The target was a NadR/Ttd14 AAA domain-containing protein from Lewinellaceae: MKILITGPESSGKSTLARRLAIALSGTYVPEFAREYLAERNGEYEREDLVAILRGQQNLERAAELSGRSPLVCDTGALVLYVWSQVKYGAAHPLITQAVAKMDYDHIFLCAPDLPWAPDPLREHSDPADRQAIFDRYVAVLEDFGLSYRVVAGEDRLGGVLRGVGK

The starting design was a 64-residue minibinder: MEVEFIERPDYRAARIRLGDILAVVVFSLGISAVLFHPPKAEGLYPGEFWEKVRETRERFEREQ

Backbone model:
């Protein structure tokens, strides 16, 4: 069984993915991009998103060596597709193909946490930007005909556990 | 403590086991990454386990 936890930045997806892996006695698969970009001081070009895709795919395959199911993946091709659209206006054909070939048994899309903003005229963070990114995830998932479940509210772990039949 | 090295066309890996604790060290595209079971906060595994993980990451990086 493979589970994808995805969503906008600061949506709590990595914490949720880790907790779900613990609860199911499975394997947490971390983001390859974090290690990749650390080696490059956070700098990247368009081509680096394809390299990150390959590294993430290798990491998902290597995770099978744990012998522990399910795999709970913190990212996949979908985040790279959305990232490419936002940064460059389009995704590389290899990233598009990878989204079309995604084989997760469950996809959970984390709703954006609304920033607590006591003075919206002074805040540089914009909840509308997180909502726009979330809406793009929905549009992409629907365009590719992928089944997914939105995760929101106070008991996100309980929600994903019920979603996988636990 | 058990260590098994695995070669694949697109990556190298090592499975490190100490009782119920497991790490998979993965070397791909010149980058090492580690998957832990259970996925716990740093400092919750025995020191000899952390040392083997670190040693294995360094070995992979040195050999490339």
């Amino acid at each position: 069984m493979k589970i994808l936890i995805t969503g906008p930045e600061s949506s709590g997806k990595s914490t949720l993915a880790r907790r779900l892996a613990i609860a199911l006695s499975g394997t947490y698969v971390p983001e390859f991009a974090r290690e990749y970009l650390a080696e490059r001081n956070g700098e990247y070009e368009r081509e680096d998103l394809v390299a990150i895709l390959r590294g993430q795919q290798n990491l998902e395959r290597a995770a099978e060596l744990s012998g522990r199911s399910p795999l709970v993946c913190d990212t996949g091709a979908l985040v790279l597709y959305v990232w490419s659209q936002v940064k460059y206006g389009a995704a590389h054909p290899l990233i598009t193909q990878a989204v079309a070939k995604m084989d997760y048994d469950h996809i959970f899309l984390c709703a954006p946490d609304l920033p607590w903003a006591p003075d919206p005229l002074r805040e540089h963070s914009d909840p509308a930007d997180r909502q726009a990114i979330f809406d793009r995830y929905v549009a992409v998932l629907e365009d590719f005909g992928l089944s997914y479940r939105v995760v929101a509210g106070e008991d996100r772990l309980g929600g994903v556990l019920r979603g996988v039949g636990k | 403590m058990e260590v098994e090295f695995i070669e694949r066309p697109d990556y190298r890996a090592a499975r490190i086991r100490l009782g119920d604790i497991l790490a998979v060290v993965v070397f791909s595209l010149g980058i090492s990454a580690v998957l832990f079971h259970p996925p716990k906060a740093e400092g919750l595994y025995p020191g000899e386990f952390w040392e083997k993980v670190r040693e294995t990451r360094e070995r992979f990086e040195r050999e490339q």

The site comprised a helical face of the target, from A51 to S66, and neighbouring residues including R18, the T27–V29 strand, F32, E35 and R68. The binder laid its strands across this surface. At the start, its D10, Y11 and S28 met target N58, its V24 and V26 rested on the helix, and its R57 formed a salt bridge with target E35. All structures and binding outcomes here were computational estimates, and none was measured.

## Round 1: D10Q, Y11N, V24W, S28W

Binder loop residue D10 had paired with target R61 and, like strand residues Y11 and S28, contacted N58. V24 had rested on target L65 and S66. The variant was a far poorer predicted binder and was dropped. No reliable pose emerged, perhaps because two bulky tryptophans arrived as the salt bridge was removed.

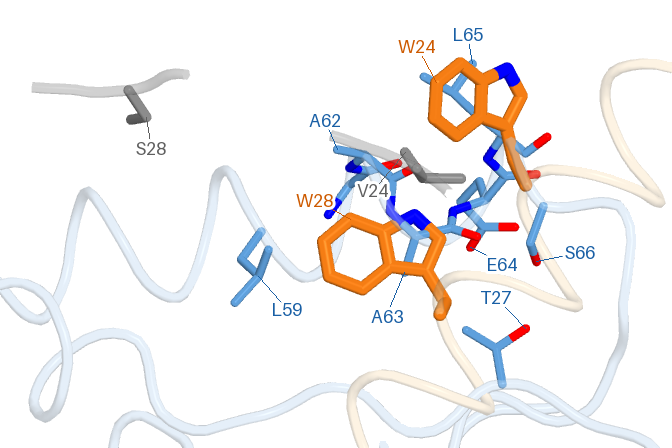
V24W and S28W are overlaid on the earlier pose near target A62, L65 and S66, with old side chains gray, new ones orange and target residues blue. Throughout, dashed lines are the polar contacts of just the one model drawn; some don't hold up in repeat predictions, and the text doesn't count them.

## Round 2: S32R

S32, on the binder's fourth strand, had only grazed target E35. Arginine made a far better predicted binder, which became the working design. R32 itself hardly touched target F32, so direct contact did not explain the gain. The pose shifted, however: binder V26 settled against target N58 and R61, and the S28 backbone took over from D10 in hydrogen bonding to N58.

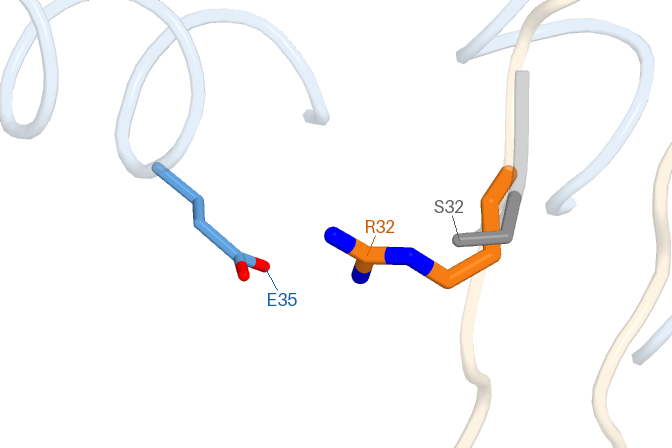
S32R is shown near target E35, with the old binder overlaid on the new pose.

## Round 3: L29Y

Binder L29, in the loop between the third and fourth strands, had leaned on target R54. With tyrosine, the design was a far poorer predicted binder. Y29 still met R54, but the contacts that binder V26 and S28 had just gained disappeared, suggesting that the ring disturbed this pose.

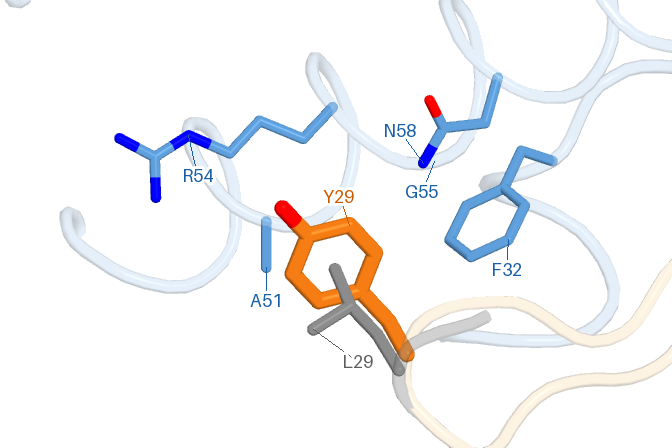
L29Y is shown in the new pose beside target F32, R54 and N58.

## Round 4: V24I, V26T

On the binder's third strand, V24 had covered target A62, L65 and S66, and V26 had covered N58, R61 and A62. Together the replacements gave a far poorer predicted binder. I24 kept its partners, while T26 hydrogen bonded to the target N58 backbone and left R61. Binder S28 lost its backbone bond. A polar group may have suited position 26 badly, though neither replacement was isolated.

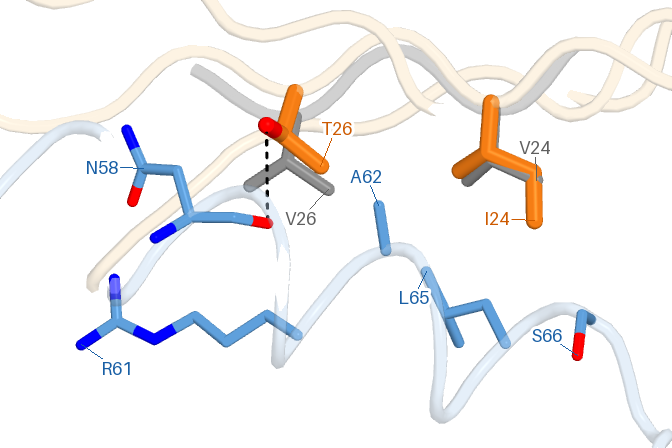
V24I and V26T face target N58, R61, A62, L65 and S66.

## Round 5: V24I, S28R, I31M, A33T

Binder V24 and S28 had met the target helix, while fourth-strand I31 had touched target F32, A51 and R54, and A33 had touched F32, N58 and L59. The result was a poorer predicted binder. All four positions kept their partners, leaving the decline unexplained.

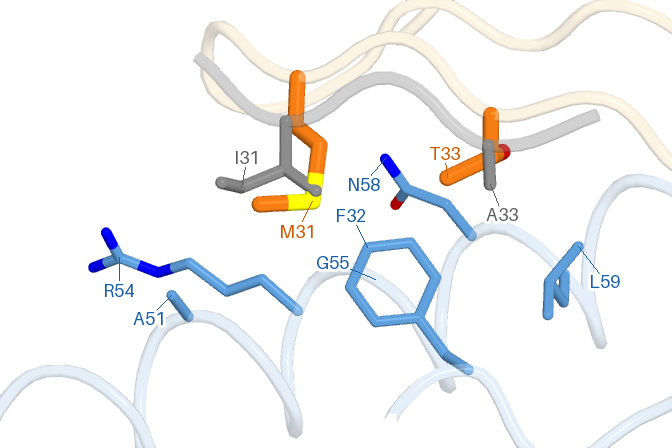
I31M and A33T lie near target F32, R54, N58 and L59.

## Round 6: L29M

Methionine replaced the binder loop leucine that lay against target R54. This was a far poorer predicted binder. M29 also reached target A51, but the binder shifted, its V24 leaving A62 and its V26 leaving N58 and R61. The extra loop contact apparently could not repay the lost strand packing.

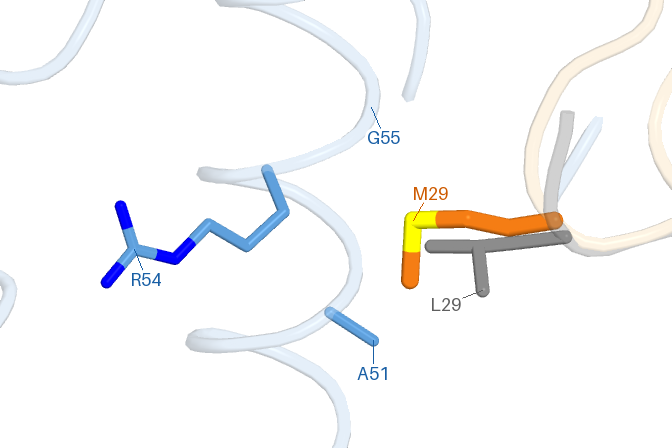
L29M appears in the new pose with target A51, R54 and G55.

## Round 7: V24M

Binder V24 had sat against target A62, L65 and S66. The longer side chain produced a far poorer predicted binder. M24 lost L65, and the shifted pose drew binder V26 off target N58 and R61. Compact, strand-favoring valine probably fitted this spot more closely.

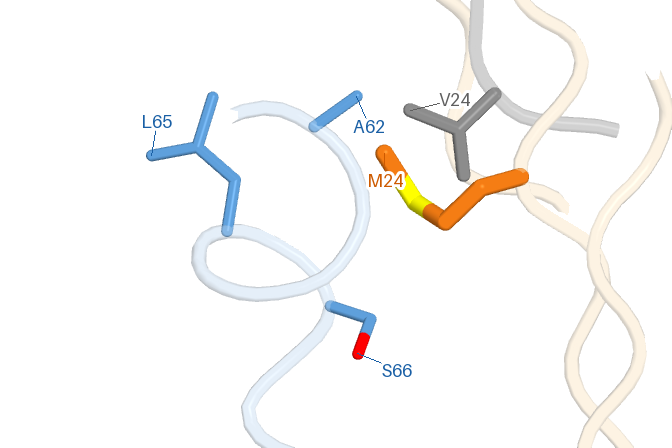
V24M is drawn against target A62, L65 and S66.

## Round 8: I31V, A33L

Binder I31 and A33 had both packed against target F32, with the I31 backbone bonded to N58. The pair made a far poorer predicted binder. V31 moved to target F32, E35 and Y36, L33 met F32, E35 and L59, and both lost N58. Redistributing bulk along the strand seemed to have displaced it.

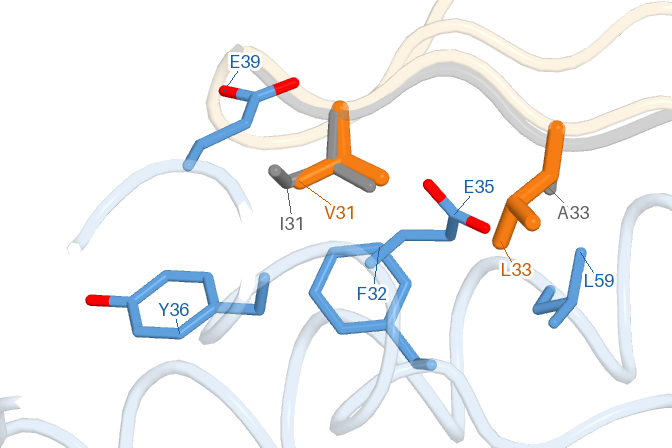
I31V and A33L appear in the new pose near target F32, E35, Y36 and L59.

## Round 9: S28A

Binder S28 had hydrogen bonded to target N58 through its backbone. The variant was about as good a predicted binder as the working design and was not kept. A28 made the same bond, so the hydroxyl was probably dispensable in this pose.

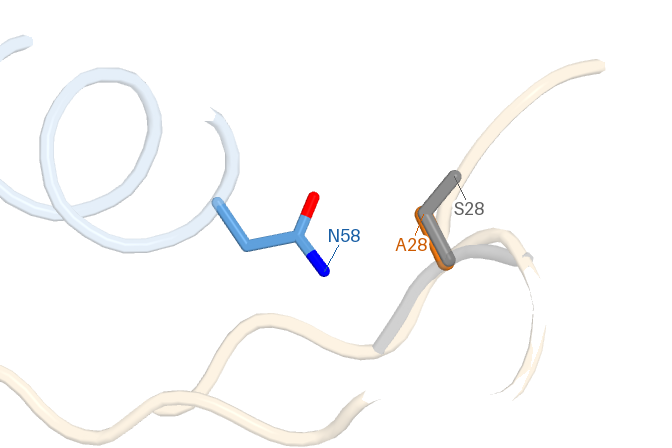
S28A sits beside target N58.

## Round 10: I31S, A33R

Binder I31 and A33 had supplied nonpolar packing around target F32. A far poorer predicted binder resulted, with no dependable pose. A small polar residue and a long charged one were likely ill suited to this hydrophobic patch.

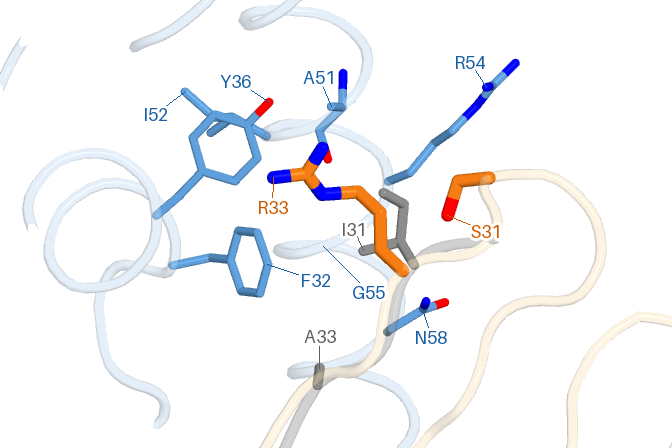
I31S and A33R are overlaid on the earlier pose near target F32, R54 and N58.

## Round 11: I31V

Binder I31 had spanned target F32, A51 and R54. Removing a single carbon left a far poorer predicted binder. As in round 8, V31 lay against target F32, E35 and Y36 and lost the backbone bond to N58. Isoleucine's extra reach may have helped hold the strand by the R54 helix.

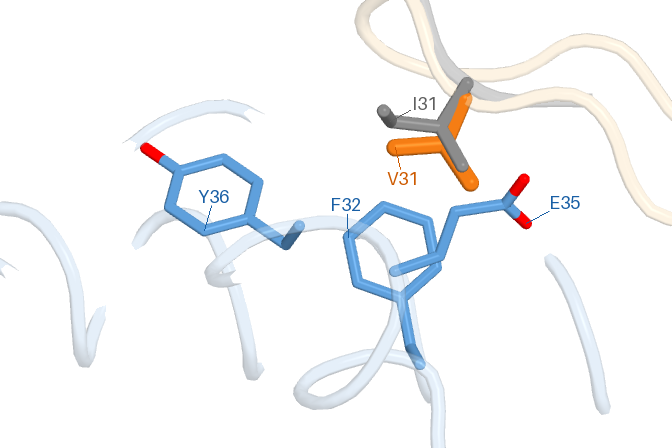
I31V is shown in the new pose with target F32, E35 and Y36.

## Round 12: L29Y, K40I

Of these binder loop residues, L29 had touched target R54 and K40 had made no lasting contact. The combination was a far poorer predicted binder. Y29 met target R54 and G55, and I40 found no partner. The losses at binder V26 and S28 echoed round 3, pointing to the tyrosine.

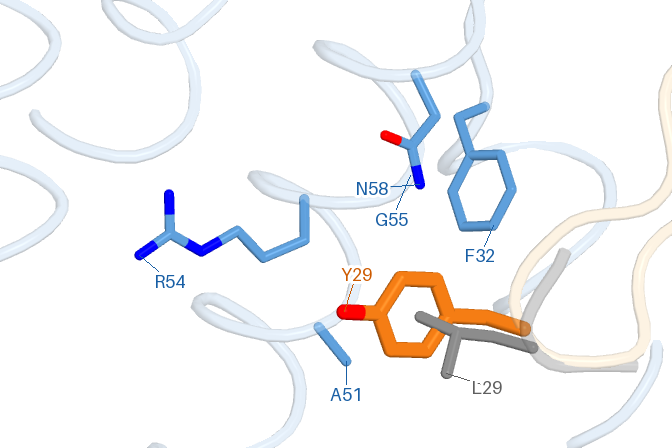
L29Y appears in the new pose near target R54, G55 and N58.

## Round 13: F27L, L29Y, R32S, P39Y

Binder F27, R32 and loop residue P39 had only brushed target N58, F32 and Y28, respectively, while L29 had rested on R54. This set was a better predicted binder and became the working design.

Y39 packed against target R18, A21, I22 and Y28 and formed a backbone-to-backbone hydrogen bond with G26. Y29 met target F32 and R54, L27 and S32 made no steady contact, and several starting contacts returned. The broad patch under Y39 plausibly outweighed a previously costly Y29 and the loss of R32, but no variant isolated it.

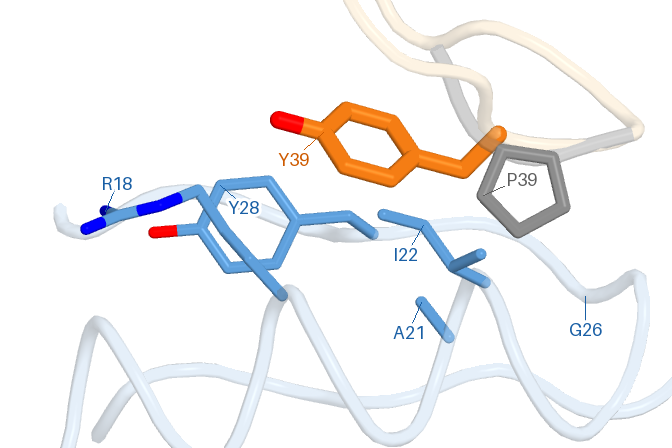
P39Y is shown in the new pose among target R18, A21, I22, G26 and Y28.

## Round 14: D10L, V26G, L35R, A41L

Binder D10 had bonded to target N58, V26 had touched L59 and A62, fourth-strand L35 had covered P30, A62 and A63, and A41 had grazed I22. The variant proved a far poorer predicted binder and could not be placed reliably. Stripping the side chain from position 26 and putting charge at 35 may both have spoiled nonpolar packing.

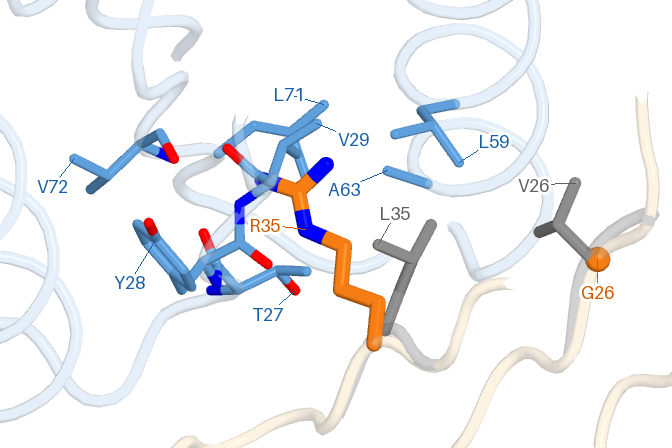
L35R and V26G are overlaid on the earlier pose near target V29, L59 and A63.

## Round 15: S28A, E51R

Binder S28 had been hydrogen bonding to target N58 through its side chain, while E51, on the binder's helix, had no steady partner. The pair gave a better predicted binder and was carried forward.

The contacts gained in round 2 returned: the backbones of binder A28 and I31 bonded to target N58, and V26 packed against N58 and R61. Removing the hydroxyl may have favored this arrangement, which would explain why it mattered little in round 9, when the arrangement was already present. R51 made no steady contact, but an indirect contribution remained possible.

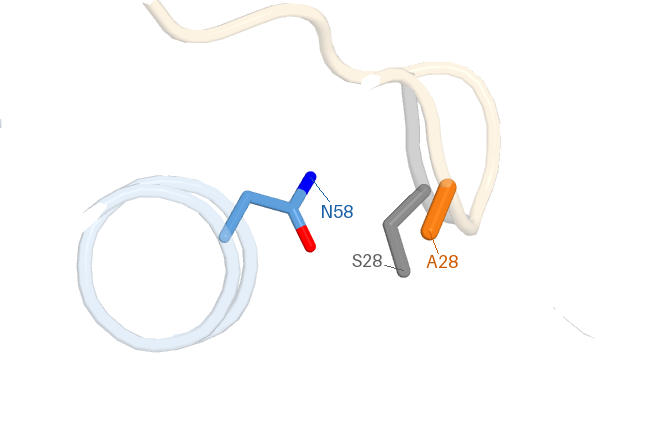
S28A is shown beside target N58, with the old binder overlaid on the new pose.

## Round 16: Y11F, V25L, Y29D, R57A

Binder Y11 had lain on target R61 and L65, Y29 on R54, and R57 had paired with E35. V25 had no regular contact. The outcome was a poorer predicted binder. F11 and D29 kept their partners, though D29 formed no salt bridge, and A57 lost target E35. Losing that charge pair was one plausible cause.

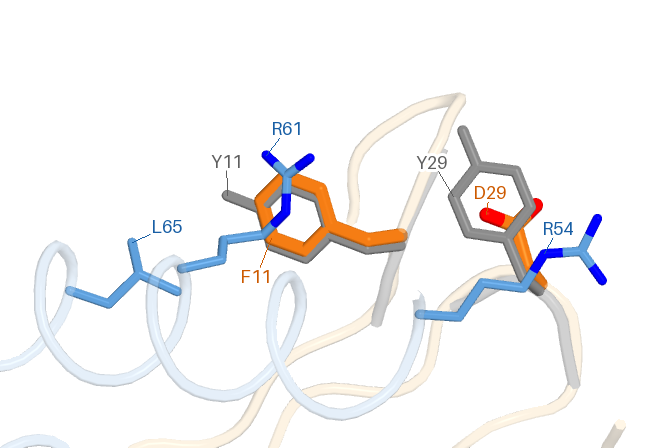
Y11F and Y29D are drawn with target R54, R61 and L65.

## Round 17: L22M, I31V

Binder L22, on the third strand, had touched target S66, and I31 had touched F32 and R54. These replacements yielded a poorer predicted binder. M22 kept S66, but V31 again slid toward target E35 and Y36 and lost its bond to N58. Given round 11, valine was the likelier cause.

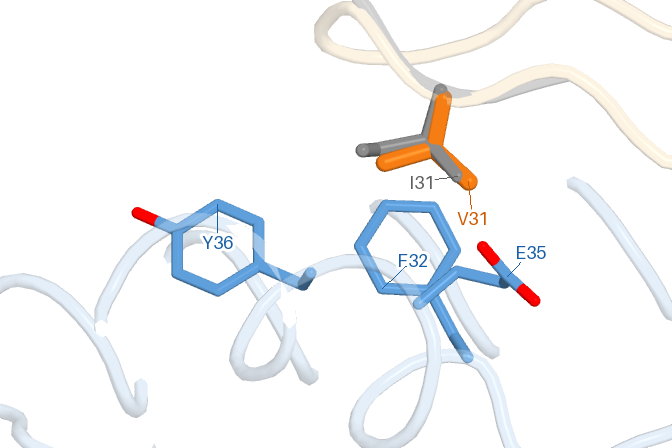
I31V lies near target F32, E35 and Y36 in the new pose.

## Round 18: H37E

H37, on the binder's fourth strand, had packed against and hydrogen bonded to target R68. Glutamate made a far poorer predicted binder. Despite its opposite charge, E37 left R68 and bonded to target T27 and S66. The pose shifted, and binder R15 lost its bond to the target L65 backbone. The histidine ring probably provided a fit that charge could not replace.

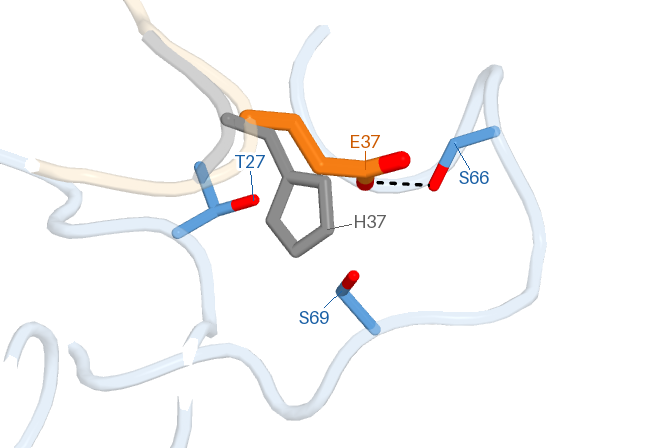
H37E appears in the new pose with target T27, S66 and S69.

## Round 19: I6F, V24I, Y29W, V34Y

Binder strand residues I6 and V34 had skimmed target L65 and L59, respectively, while V24 had covered A62, L65 and S66, and Y29 had met R54. Enlarging all four gave a far poorer predicted binder with no trustworthy pose. Crowding was a possible reason, but could not be traced to one replacement.

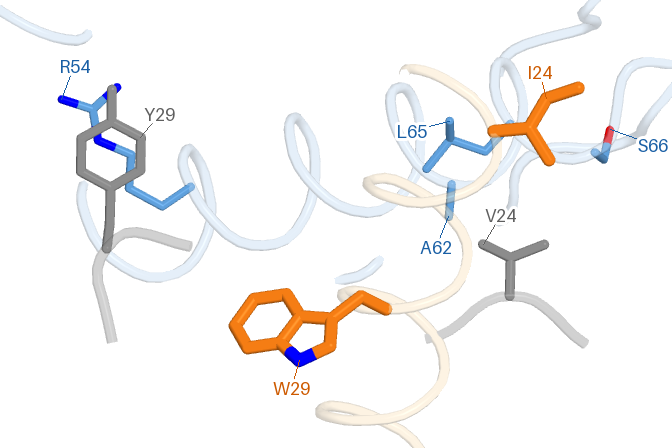
V24I and Y29W are overlaid on the earlier pose near target R54, A62, L65 and S66.

## The final design

The best design overall came from round 15: MEVEFIERPDYRAARIRLGDILAVVVLAYGISAVLFHPYKAEGLYPGEFWRKVRETRERFEREQ

It carried F27L, S28A, L29Y, P39Y and E51R, with position 32 back to serine. It was a far better predicted binder than the start, and its interface was modelled with confidence.

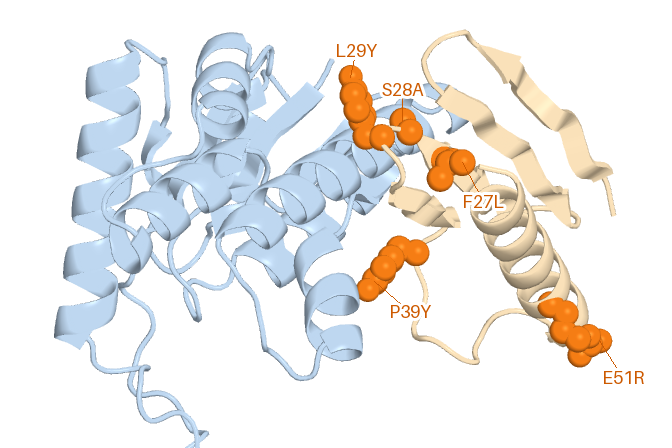
The final complex shows the target in pale blue and the binder in pale orange, with side chains that differ from the start as orange spheres.

## What the predictions favored

The predictions favored compact nonpolar side chains on the binder's strands. V24 and V26 lay along the target helix, I31 and A33 met target F32, and L35 covered target T27, A62 and A63. Target N58 was held by the backbones of binder A28 and I31. Single replacements supported valine over methionine at 24, isoleucine over valine at 31, and histidine over glutamate at 37, facing target R68.

Around this core, the favored design placed aromatic Y39 against target R18, Y28 and P30, Y11 against R61 and L65, and positively charged R57 opposite E35, although these positions were only varied in combination. Binder position 29 depended on context, as tyrosine was costly alone yet was kept alongside other replacements.

The predictions argued against combinations that put polar or charged side chains at binder positions 26, 31, 33 and 35, and against adding several bulky residues at once. Even a one-carbon change could move the whole binder, so a replacement was best judged by the contacts it preserved elsewhere as well as those it made.